Client: What chemical problem does this site pose?

Consultant: The target, a response regulator receiver domain-containing protein from Sphingobacteriaceae, presents helices and loops where acidic side chains lie among aliphatic and aromatic ones. A binder has to cover greasy surface while leaving nearby carboxylates with water or a partner.

Client: The binder is an antibody Fv, numbered sequentially along each chain.

Target: MKKLIYVLEDDEDIRDILSIFFSDFDLEVKTFEDIKGFKEVMEISIPDLYILDINLPDGSGLDLADCIAAKDSTKNIPILLMSAHMNTQDISDSKFIKGFIQKPFDLYFMKEKVMELLAAS

Starting binder: VH: EVQLQQSGGELAKPGASVKMSCKSSGYDFTKYNMHWAKQAAGAGLEWIGYILPKFGATAYNAAFKGKATLAADKSSSTAYMAAAALTSEDSAVYYCARRQDSELGYWGQGTTLTVSS VL: DVLMTQAPLTLPVSLGDQASISCRSSQALTFVNGNNYLEWYLQKPGQSPALLIYKASNRYSGVPDRFSGSGSGTDFTLKISRVEAEDLGVYYCFQLLYLPFTFGGGTKLEIK

Predicted starting complex, target first:
Amino acid sequence: MKKLIYVLEDDEDIRDILSIFFSDFDLEVKTFEDIKGFKEVMEISIPDLYILDINLPDGSGLDLADCIAAKDSTKNIPILLMSAHMNTQDISDSKFIKGFIQKPFDLYFMKEKVMELLAAS
Amino acid sequence: EVQLQQSGGELAKPGASVKMSCKSSGYDFTKYNMHWAKQAAGAGLEWIGYILPKFGATAYNAAFKGKATLAADKSSSTAYMAAAALTSEDSAVYYCARRQDSELGYWGQGTTLTVSS
Amino acid sequence: DVLMTQAPLTLPVSLGDQASISCRSSQALTFVNGNNYLEWYLQKPGQSPALLIYKASNRYSGVPDRFSGSGSGTDFTLKISRVEAEDLGVYYCFQLLYLPFTFGGGTKLEIK
């Protein structure tokens, strides 16, 4: 069964590279450039993992993670955050955020984290 | 038709550097990882690393860090491997191979490097 | 590093025989999606490696159906149901799940 990953990231190059990279491991990736587009499908189509950039043109990925955690349909789906800044205090207090990756990132490290999160779900 | 055409054989002296190429055709060069492998006589195959050409993202086998440098030129659809500070232990056939999703199905013909004084 | 151990190192056969080659990995090669990222290659003298099997059991395009791959986790097998002269050469297993990706040491299939 093919695992589905949602990637919310405003940088087209990062969306592209993650899609190409994860196809090497038969993972299906759907990408979104902003929160508005993400929210249009959020209750309709449920992934196995969310990868969210914290800084987005129309809001915060942290606030969106709270939205995801508040809904019964998505509250148990793991969330991996991406950021240019690592402020772990606010993130470590959240039990629904299962991982964190600082940009720029190593694709192999990203794969290991994704494997870990998909195996726990 | 997907093809990977590697540069011709190289003769080098110890301490020199070489740069070998792998020219791609028949597909979008920027969409797939290019891998490199070494085969020395009697040693079998050894994975060197890969590059994702669109952004130059690489990963290396630790045994080749500092020895090999992978690069890609999108405008010519060509991947490169450079090797520095050559010794006789670098004498081998070097292959490029393209990964499509889960498989390394397309291999170049190999470039023979001979390091001698 | 994931160690890939092949057996036997040399496999003498008569044409028409069944051949069986083993590959064991020091770590499980099963990813969370259930796929095993293990490949089999044949390298004939003077040629590049040619892919035979990907994801442990899928024949690559153009590969005859006398080749079959099986196994999961850490134990994998390549079988050739009826060996032909064009099948002679060195067979390698290769894992491509964990960096660095690693090859087995090879199995030489040769005529008795």
């Amino acid at each position: 069964m093919k695992k589905l990953i949602y990637v919310l990231e405003d940088d087209e190059d990062i969306r592209d590279i993650l899609s190409i990279f994860f196809s090497d491991f038969d993972l299906e990736v759907k990408t979104f450039e902003d929160i508005k587009g993400f929210k249009e499908v959020m209750e309709i189509s449920i992934p196995d993992l969310y990868i969210l950039d914290i800084n987005l043109p129309d809001g915060s990925g942290l606030d969106l993670a709270d939205c995801i955690a508040a809904k019964d349909s998505t509250k148990n789906i793991p969330i991996l955050l991406m950021s240019a800044h690592m402020n772990t205090q606010d993130i470590s207090d959240s039990k629904f955020i299962k991982g964190f990756i600082q940009k720029p990132f190593d694709l192999y490290f990203m794969k290991e984290k994704v494997m870990e999160l998909l195996a726990a779900s | 038709e997907v093809q990977l055409q590697q540069s011709g054989g190289e003769l080098a002296k110890p301490g020199a550097s070489v740069k070998m190429s792998c020219k791609s055709s028949g597909y979008d060069f920027t969409k797939y990882n290019m891998h490199w492998a070494k085969q020395a006589a009697g040693a079998g195959l050894e994975w060197i690393g890969y590059i994702l050409p669109k952004f130059g993202a690489t990963a290396y086998n630790a045994a080749f860090k500092g020895k090999a440098t992978l690069a890609a030129d999108k405008s010519s659809s060509t991947a490169y491997m450079a090797a520095a500070a050559l010794t006789s232990e670098d004498s081998a056939v070097y292959y490029c191979a393209r990964r499509q999703d889960s498989e390394l199905g397309y291999w170049g013909q190999g470039t023979t490097l001979t390091v001698s004084s | 590093d994931v160690l890939m151990t092949q057996a036997p190192l040399t496999l003498p056969v008569s044409l028409g025989d069944q051949a069986s080659i083993s590959c064991r990995s020091s770590q499980a090669l099963t990813f969370v999606n259930g796929n095993n990222y293990l490949e089999w290659y044949l390298q004939k003298p003077g040629q590049s490696p040619a892919l035979l099997i990907y994801k442990a059991s899928n024949r690559y395009s153009g590969v005859p159906d006398r080749f079959s791959g099986s196994g999961s986790g850490t134990d994998f097998t390549l079988k050739i149901s009826r060996v032909e002269a064009e099948d002679l050469g060195v067979y390698y297993c290769f894992q491509l799940l964990y960096l660095p990706f690693t090859f087995g040491g090879g199995t030489k299939l040769e005529i008795k």

Consultant: All the structures and binding outcomes here are computational estimates, and none has been measured. Binder residues are marked heavy or light, and the parent is the best design so far.

Client: I only have budget for variants that improve binding. Does heavy D101P qualify?

Consultant: It qualifies; predicted binding goes up. The aspartate in CDR-H3 only grazes target S23 and D24, whereas proline rests against S23. Removing a negative charge near D24 probably helps, and proline may also steady the loop. This becomes the parent.

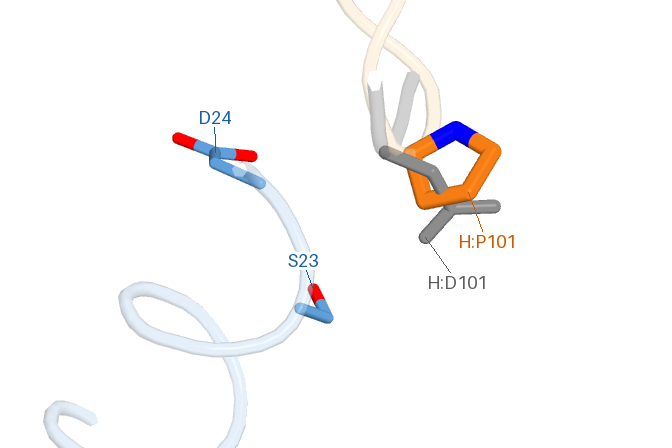
Heavy D101P beside target S23 and D24, with the old side chain gray, the new one orange and target residues blue. Only one of the repeated predictions is pictured each time, with dashes for its possible hydrogen bonds; the text counts only contacts that most of the models share.

Client: Does light T30R with light Y37N impair binding?

Consultant: Yes, predicted binding is severely impaired. In the parent's CDR-L1, T30 hardly reaches target M115, while Y37 lies against target F25 and D26, hydrogen-bonding to the F25 backbone and to D26. The variant cannot be placed reliably on the target, so there are no new contacts to interpret. Losing the ring may matter, but the substitutions cannot be separated.

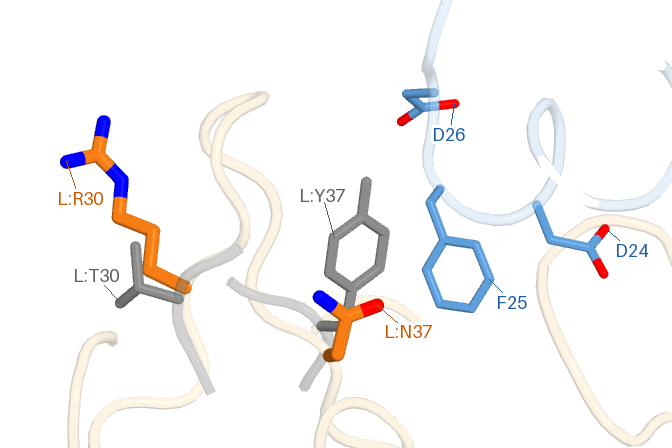
Light Y37N and T30R, with target D24, F25 and D26.

Client: Tell me whether heavy N33L, heavy K54T and light L96F together affect binding.

Consultant: They seem to: modelled binding improves. Heavy 33, in CDR-H1, trades a hydrogen bond to target D24 for packing against L107. Heavy 54, in CDR-H2, gives up its salt bridge to D16 and meets I17. Light 96, in CDR-L3, remains a marginal contact.

The pose also shifts: heavy K31 gains a salt bridge to target D13, while heavy L52 leaves I20 and heavy F55 leaves D13 and I17. The new hydrophobic contacts may outweigh the losses, though no substitution earns sole credit. All three carry forward.

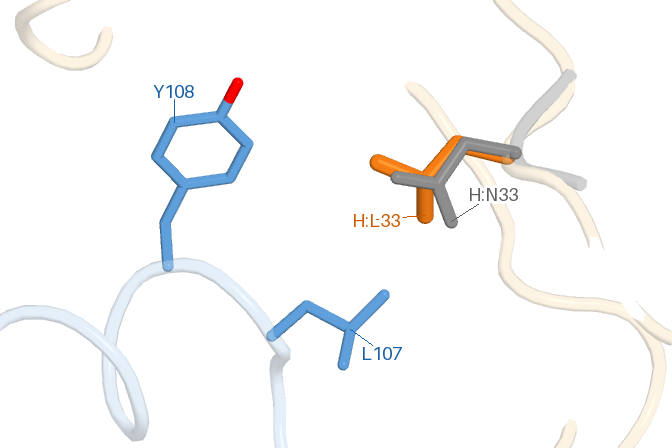
Heavy N33L near target L107 and Y108, with the old binder laid onto the new pose.

Client: Classify heavy A57I with light F101L as affinity-enhancing, affinity-reducing or neutral.

Consultant: Affinity-enhancing, by prediction. Alanine in CDR-H2 scarcely reaches target F105; isoleucine covers both P104 and F105, plausibly because its extra carbons span the gap. Light 101 contacts target Y108 either way. Some contacts go, including heavy F55 with F105, but heavy L33 gains F21 and heavy R99 forms a salt bridge with D24. The pair joins the parent.

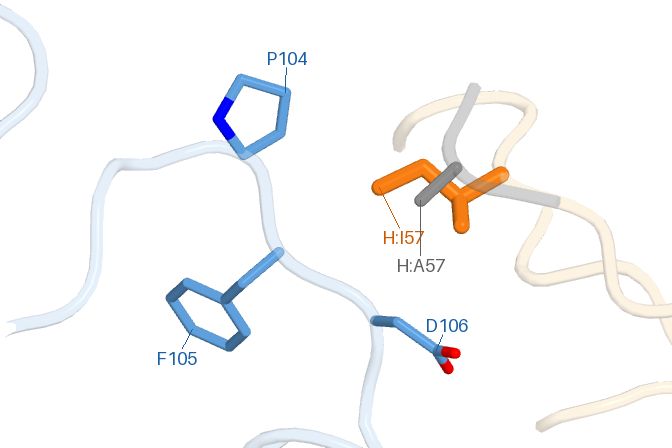
Heavy A57I with target P104, F105 and D106.

Client: Report the expected outcome of heavy K31S relative to the parent.

Consultant: Likely much impaired. This CDR-H1 lysine forms salt bridges with target D13 and D16 and lies along I17 and I20. Serine only brushes D16, I17 and I20. Lysine apparently suits this mixed surface by offering both a long hydrocarbon stem and a positive tip. The parent keeps it.

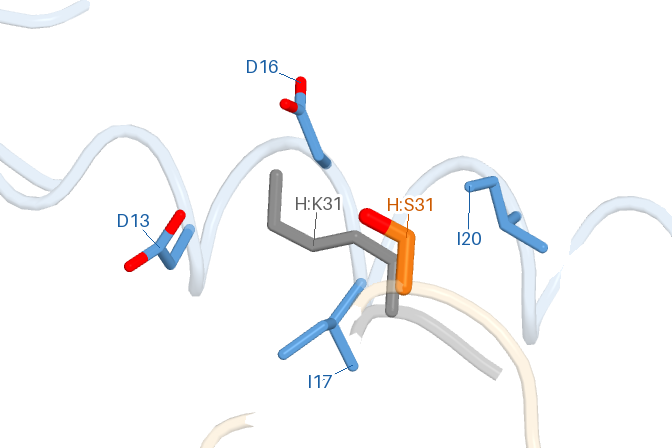
Heavy K31S with target D13, D16, I17 and I20.

Client: Is the variant with heavy T30F, light F31V and light F96N a better binder than the parent?

Consultant: No, it is predicted to be far poorer. Heavy 30 stays at the fringe of target I17. Light 31 keeps M115 but loses F25 and L27. Light F96, which in this parent presses on D24 and F25 and makes a backbone hydrogen bond to Y108, becomes an asparagine that hardly engages. The salt bridge from heavy R99 also goes. Removing two rings around target F25 is a plausible cause, with each one's share unknown.

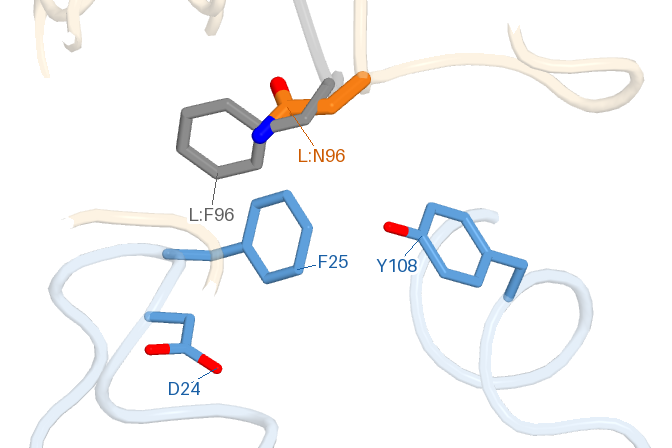
Light F96N with target D24, F25 and Y108.

Client: Does heavy L33M with heavy P101K earn a place in my budget?

Consultant: It doesn't; computed binding goes down. Methionine keeps target F21 and L107 and adds Y108, and lysine gains a backbone hydrogen bond to D24. However, heavy I57 loses F105 and heavy K31 loses I17. Greater flexibility at either substituted position might cost more than the new contacts return.

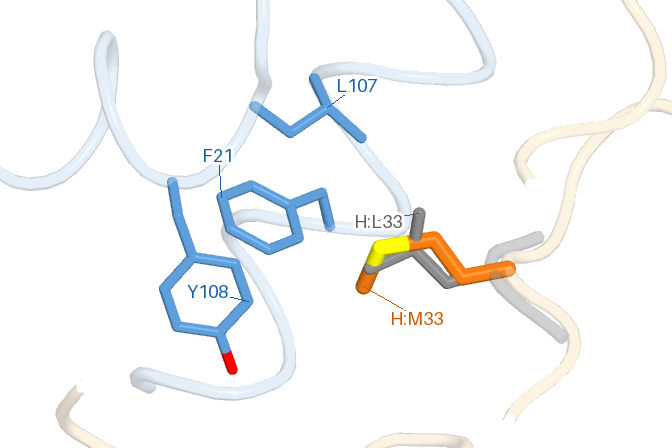
Heavy L33M with target F21, L107 and Y108.

Client: Does light N35L impair binding?

Consultant: No; predicted binding is left about intact. In CDR-L1, a hydrogen bond to target D26 gives way to packing against it. That bond looks dispensable, perhaps because light Y37 and K55 also serve D26. With no gain, the parent stands.

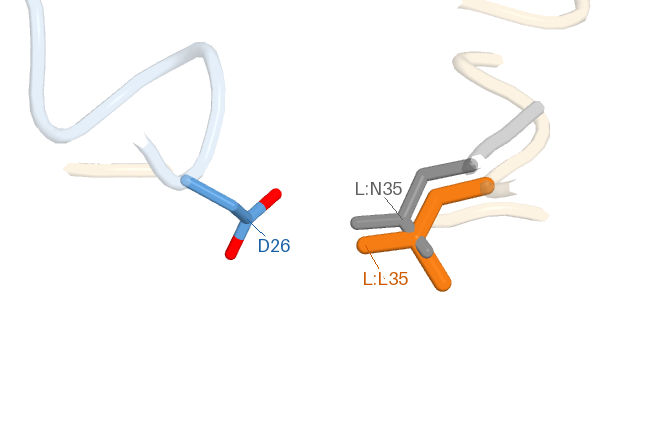
Light N35L beside target D26.

Client: Tell me whether heavy L33A affects binding.

Consultant: It seems to: modelled binding weakens sharply. Leucine sits against target F21 and L107, while alanine makes no lasting contact. Farther off, light F31 loses F25 and light V32 loses L118. As a lone substitution, this suggests that leucine's bulk helps seat the whole Fv.

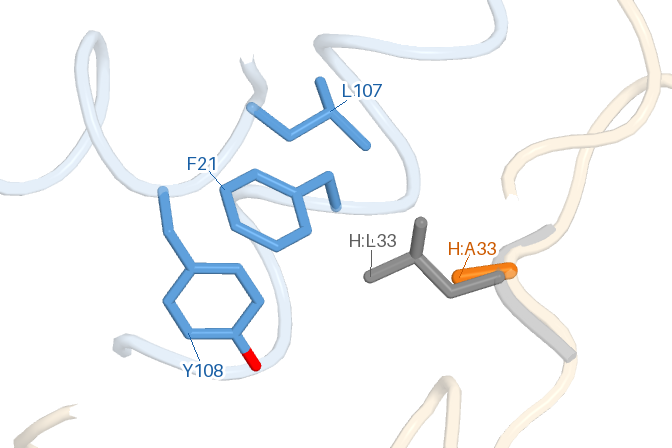
Heavy L33A with target F21, L107 and Y108.

Client: How would you classify heavy L33N, heavy I57Q and light F96L together?

Consultant: Strongly affinity-reducing, by prediction. Heavy N33 hydrogen-bonds to target D24 in place of covering F21 and L107. Heavy Q57 loses P104 and only skims F105 and L107, and light L96 just grazes F25. Light L101 also leaves Y108. One hydrogen bond apparently cannot repay so much lost packing.

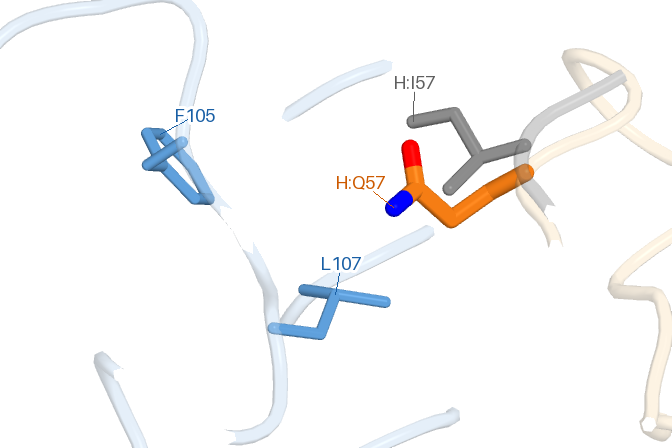
Heavy I57Q near target F105 and L107, with the old binder laid onto the new pose.

Client: Report the expected outcome of heavy L52H with light Y37L.

Consultant: Likely comparable to the parent, which stays. Histidine in CDR-H2 covers target I17 and L107, as leucine does. Light L37 retains packing on F25 but loses tyrosine's hydrogen bonds, while light N33 gains one to the D26 backbone. Those tyrosine bonds therefore seem replaceable, and hydrophobic cover of F25 may matter more, although the substitutions could offset each other.

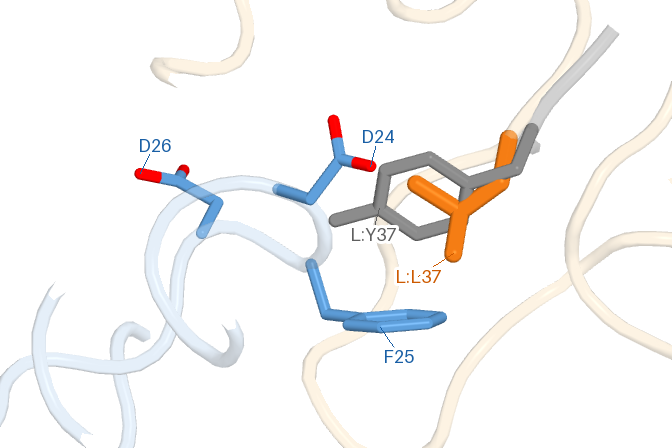
Light Y37L with target D24, F25 and D26.

Client: Does heavy L33N with heavy I57A make a better binder than the parent?

Consultant: No, a much poorer one is predicted. Both positions revert to their starting residues. Asparagine barely reaches target F21 and L107, and alanine loses P104 and most of its contact with F105. Light F31 and V32 again lose F25 and L118. The parent's other substitutions apparently cannot compensate for losing both hydrophobic side chains.

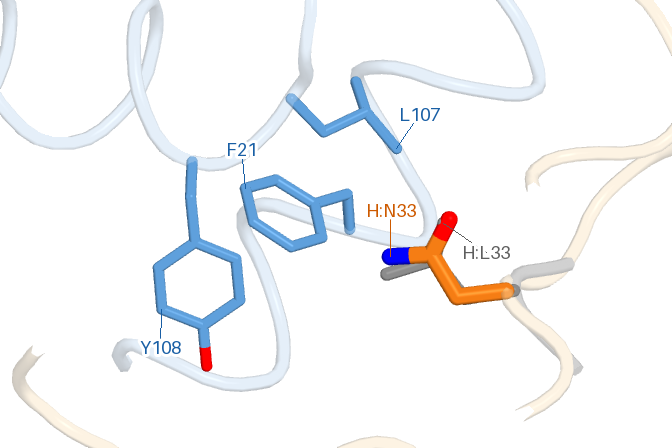
Heavy L33N with target F21, L107 and Y108.

Client: Does heavy L33D qualify for my budget?

Consultant: It doesn't; computed binding falls steeply. Aspartate still touches target L107 but loses F21. Heavy H35 and Y50 gain contacts, while light F96 loses D24 and its backbone bond to Y108. Aspartate has roughly leucine's shape, so the likely trouble is a negative charge against a greasy patch, with target D24 nearby.

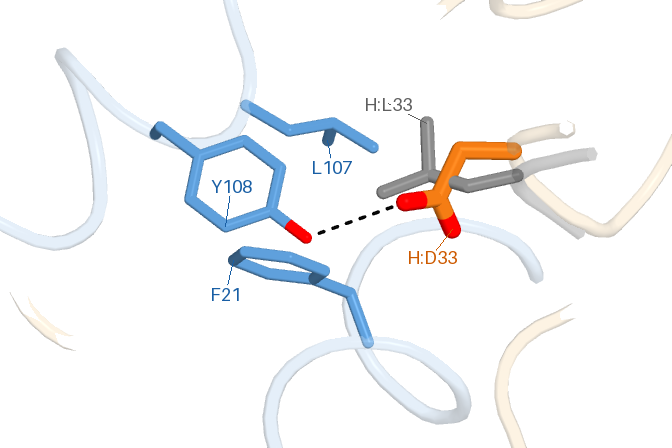
Heavy L33D with target F21, L107 and Y108.

Client: Does light F31M impair binding?

Consultant: No; predicted binding is about the same, so the parent stays. Phenylalanine in CDR-L1 touches target F25, L27 and M115, while methionine keeps only M115. Light V32 also loses L118, and heavy K31 loses I17. The contacts don't explain why this costs so little, but the ring itself appears optional.

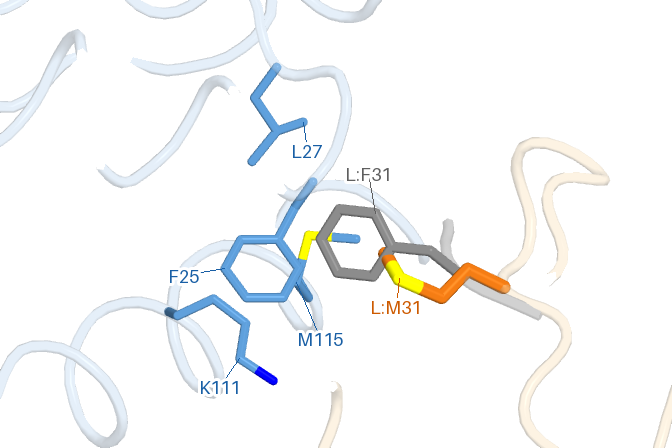
Light F31M with target F25, L27, K111 and M115.

Client: Tell me whether light F31A with light L99W affects binding.

Consultant: It seems to: modelled binding weakens greatly. Alanine loses target F25 and L27 and scarcely reaches M115. Tryptophan in CDR-L3 contacts Y108, as leucine does. Light Y37 gains M115, but heavy Y50 loses its hydrogen bond to D106, and heavy K31 loses packing on D13 and I17. Alanine may be too small, tryptophan too bulky, or both.

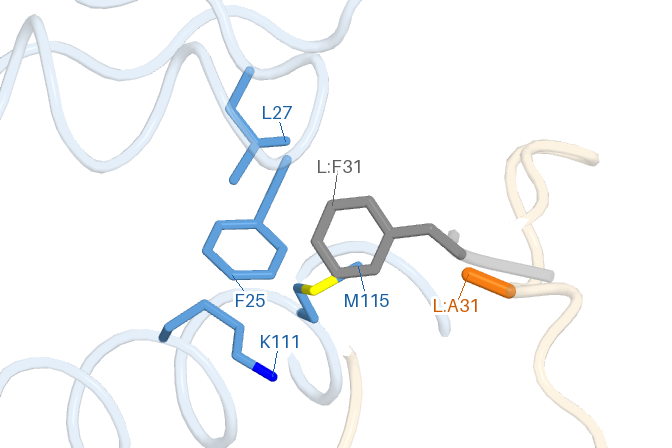
Light F31A with target F25, L27, K111 and M115.

Client: Which design is best overall?

Consultant: The one carrying heavy N33L, K54T, A57I and D101P with light L96F and F101L. It is predicted to bind far better than the start, with a confidently modelled interface.

Its sequence: VH: EVQLQQSGGELAKPGASVKMSCKSSGYDFTKYLMHWAKQAAGAGLEWIGYILPTFGITAYNAAFKGKATLAADKSSSTAYMAAAALTSEDSAVYYCARRQPSELGYWGQGTTLTVSS VL: DVLMTQAPLTLPVSLGDQASISCRSSQALTFVNGNNYLEWYLQKPGQSPALLIYKASNRYSGVPDRFSGSGSGTDFTLKISRVEAEDLGVYYCFQFLYLPLTFGGGTKLEIK

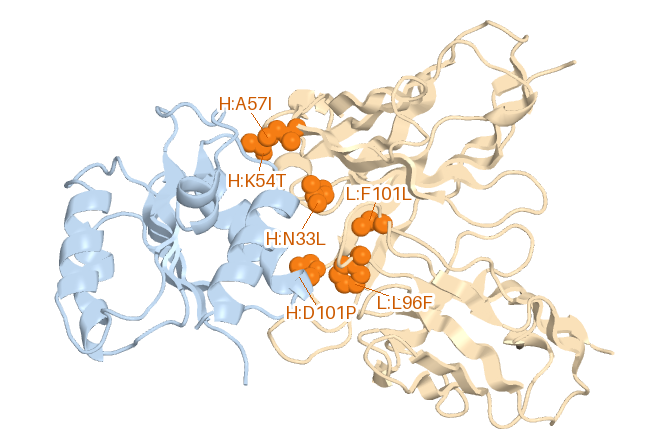
The whole final complex, with the target pale blue, the binder pale orange and side chains that differ from the start as orange spheres.

Client: What does this target want from a binder?

Consultant: The predictions favor hydrophobic packing with well-placed positive charges. The clearest evidence supports leucine at heavy 33, against target F21 and L107, and lysine at heavy 31, pairing with D13 and D16. Proline is preferred to aspartate at heavy 101, near S23 and D24.

Combined substitutions suggest isoleucine at heavy 57 for P104 and F105, phenylalanine at light 96 beside F25, and sizeable hydrophobic residues at light 31 and 37, facing M115 and F25. There is latitude for methionine at light 31 and leucine at light 35.

The predictions argue against shortening heavy 31 to serine, putting small, polar or acidic residues at heavy 33, and giving up several hydrophobic contacts at once, even for a new hydrogen bond.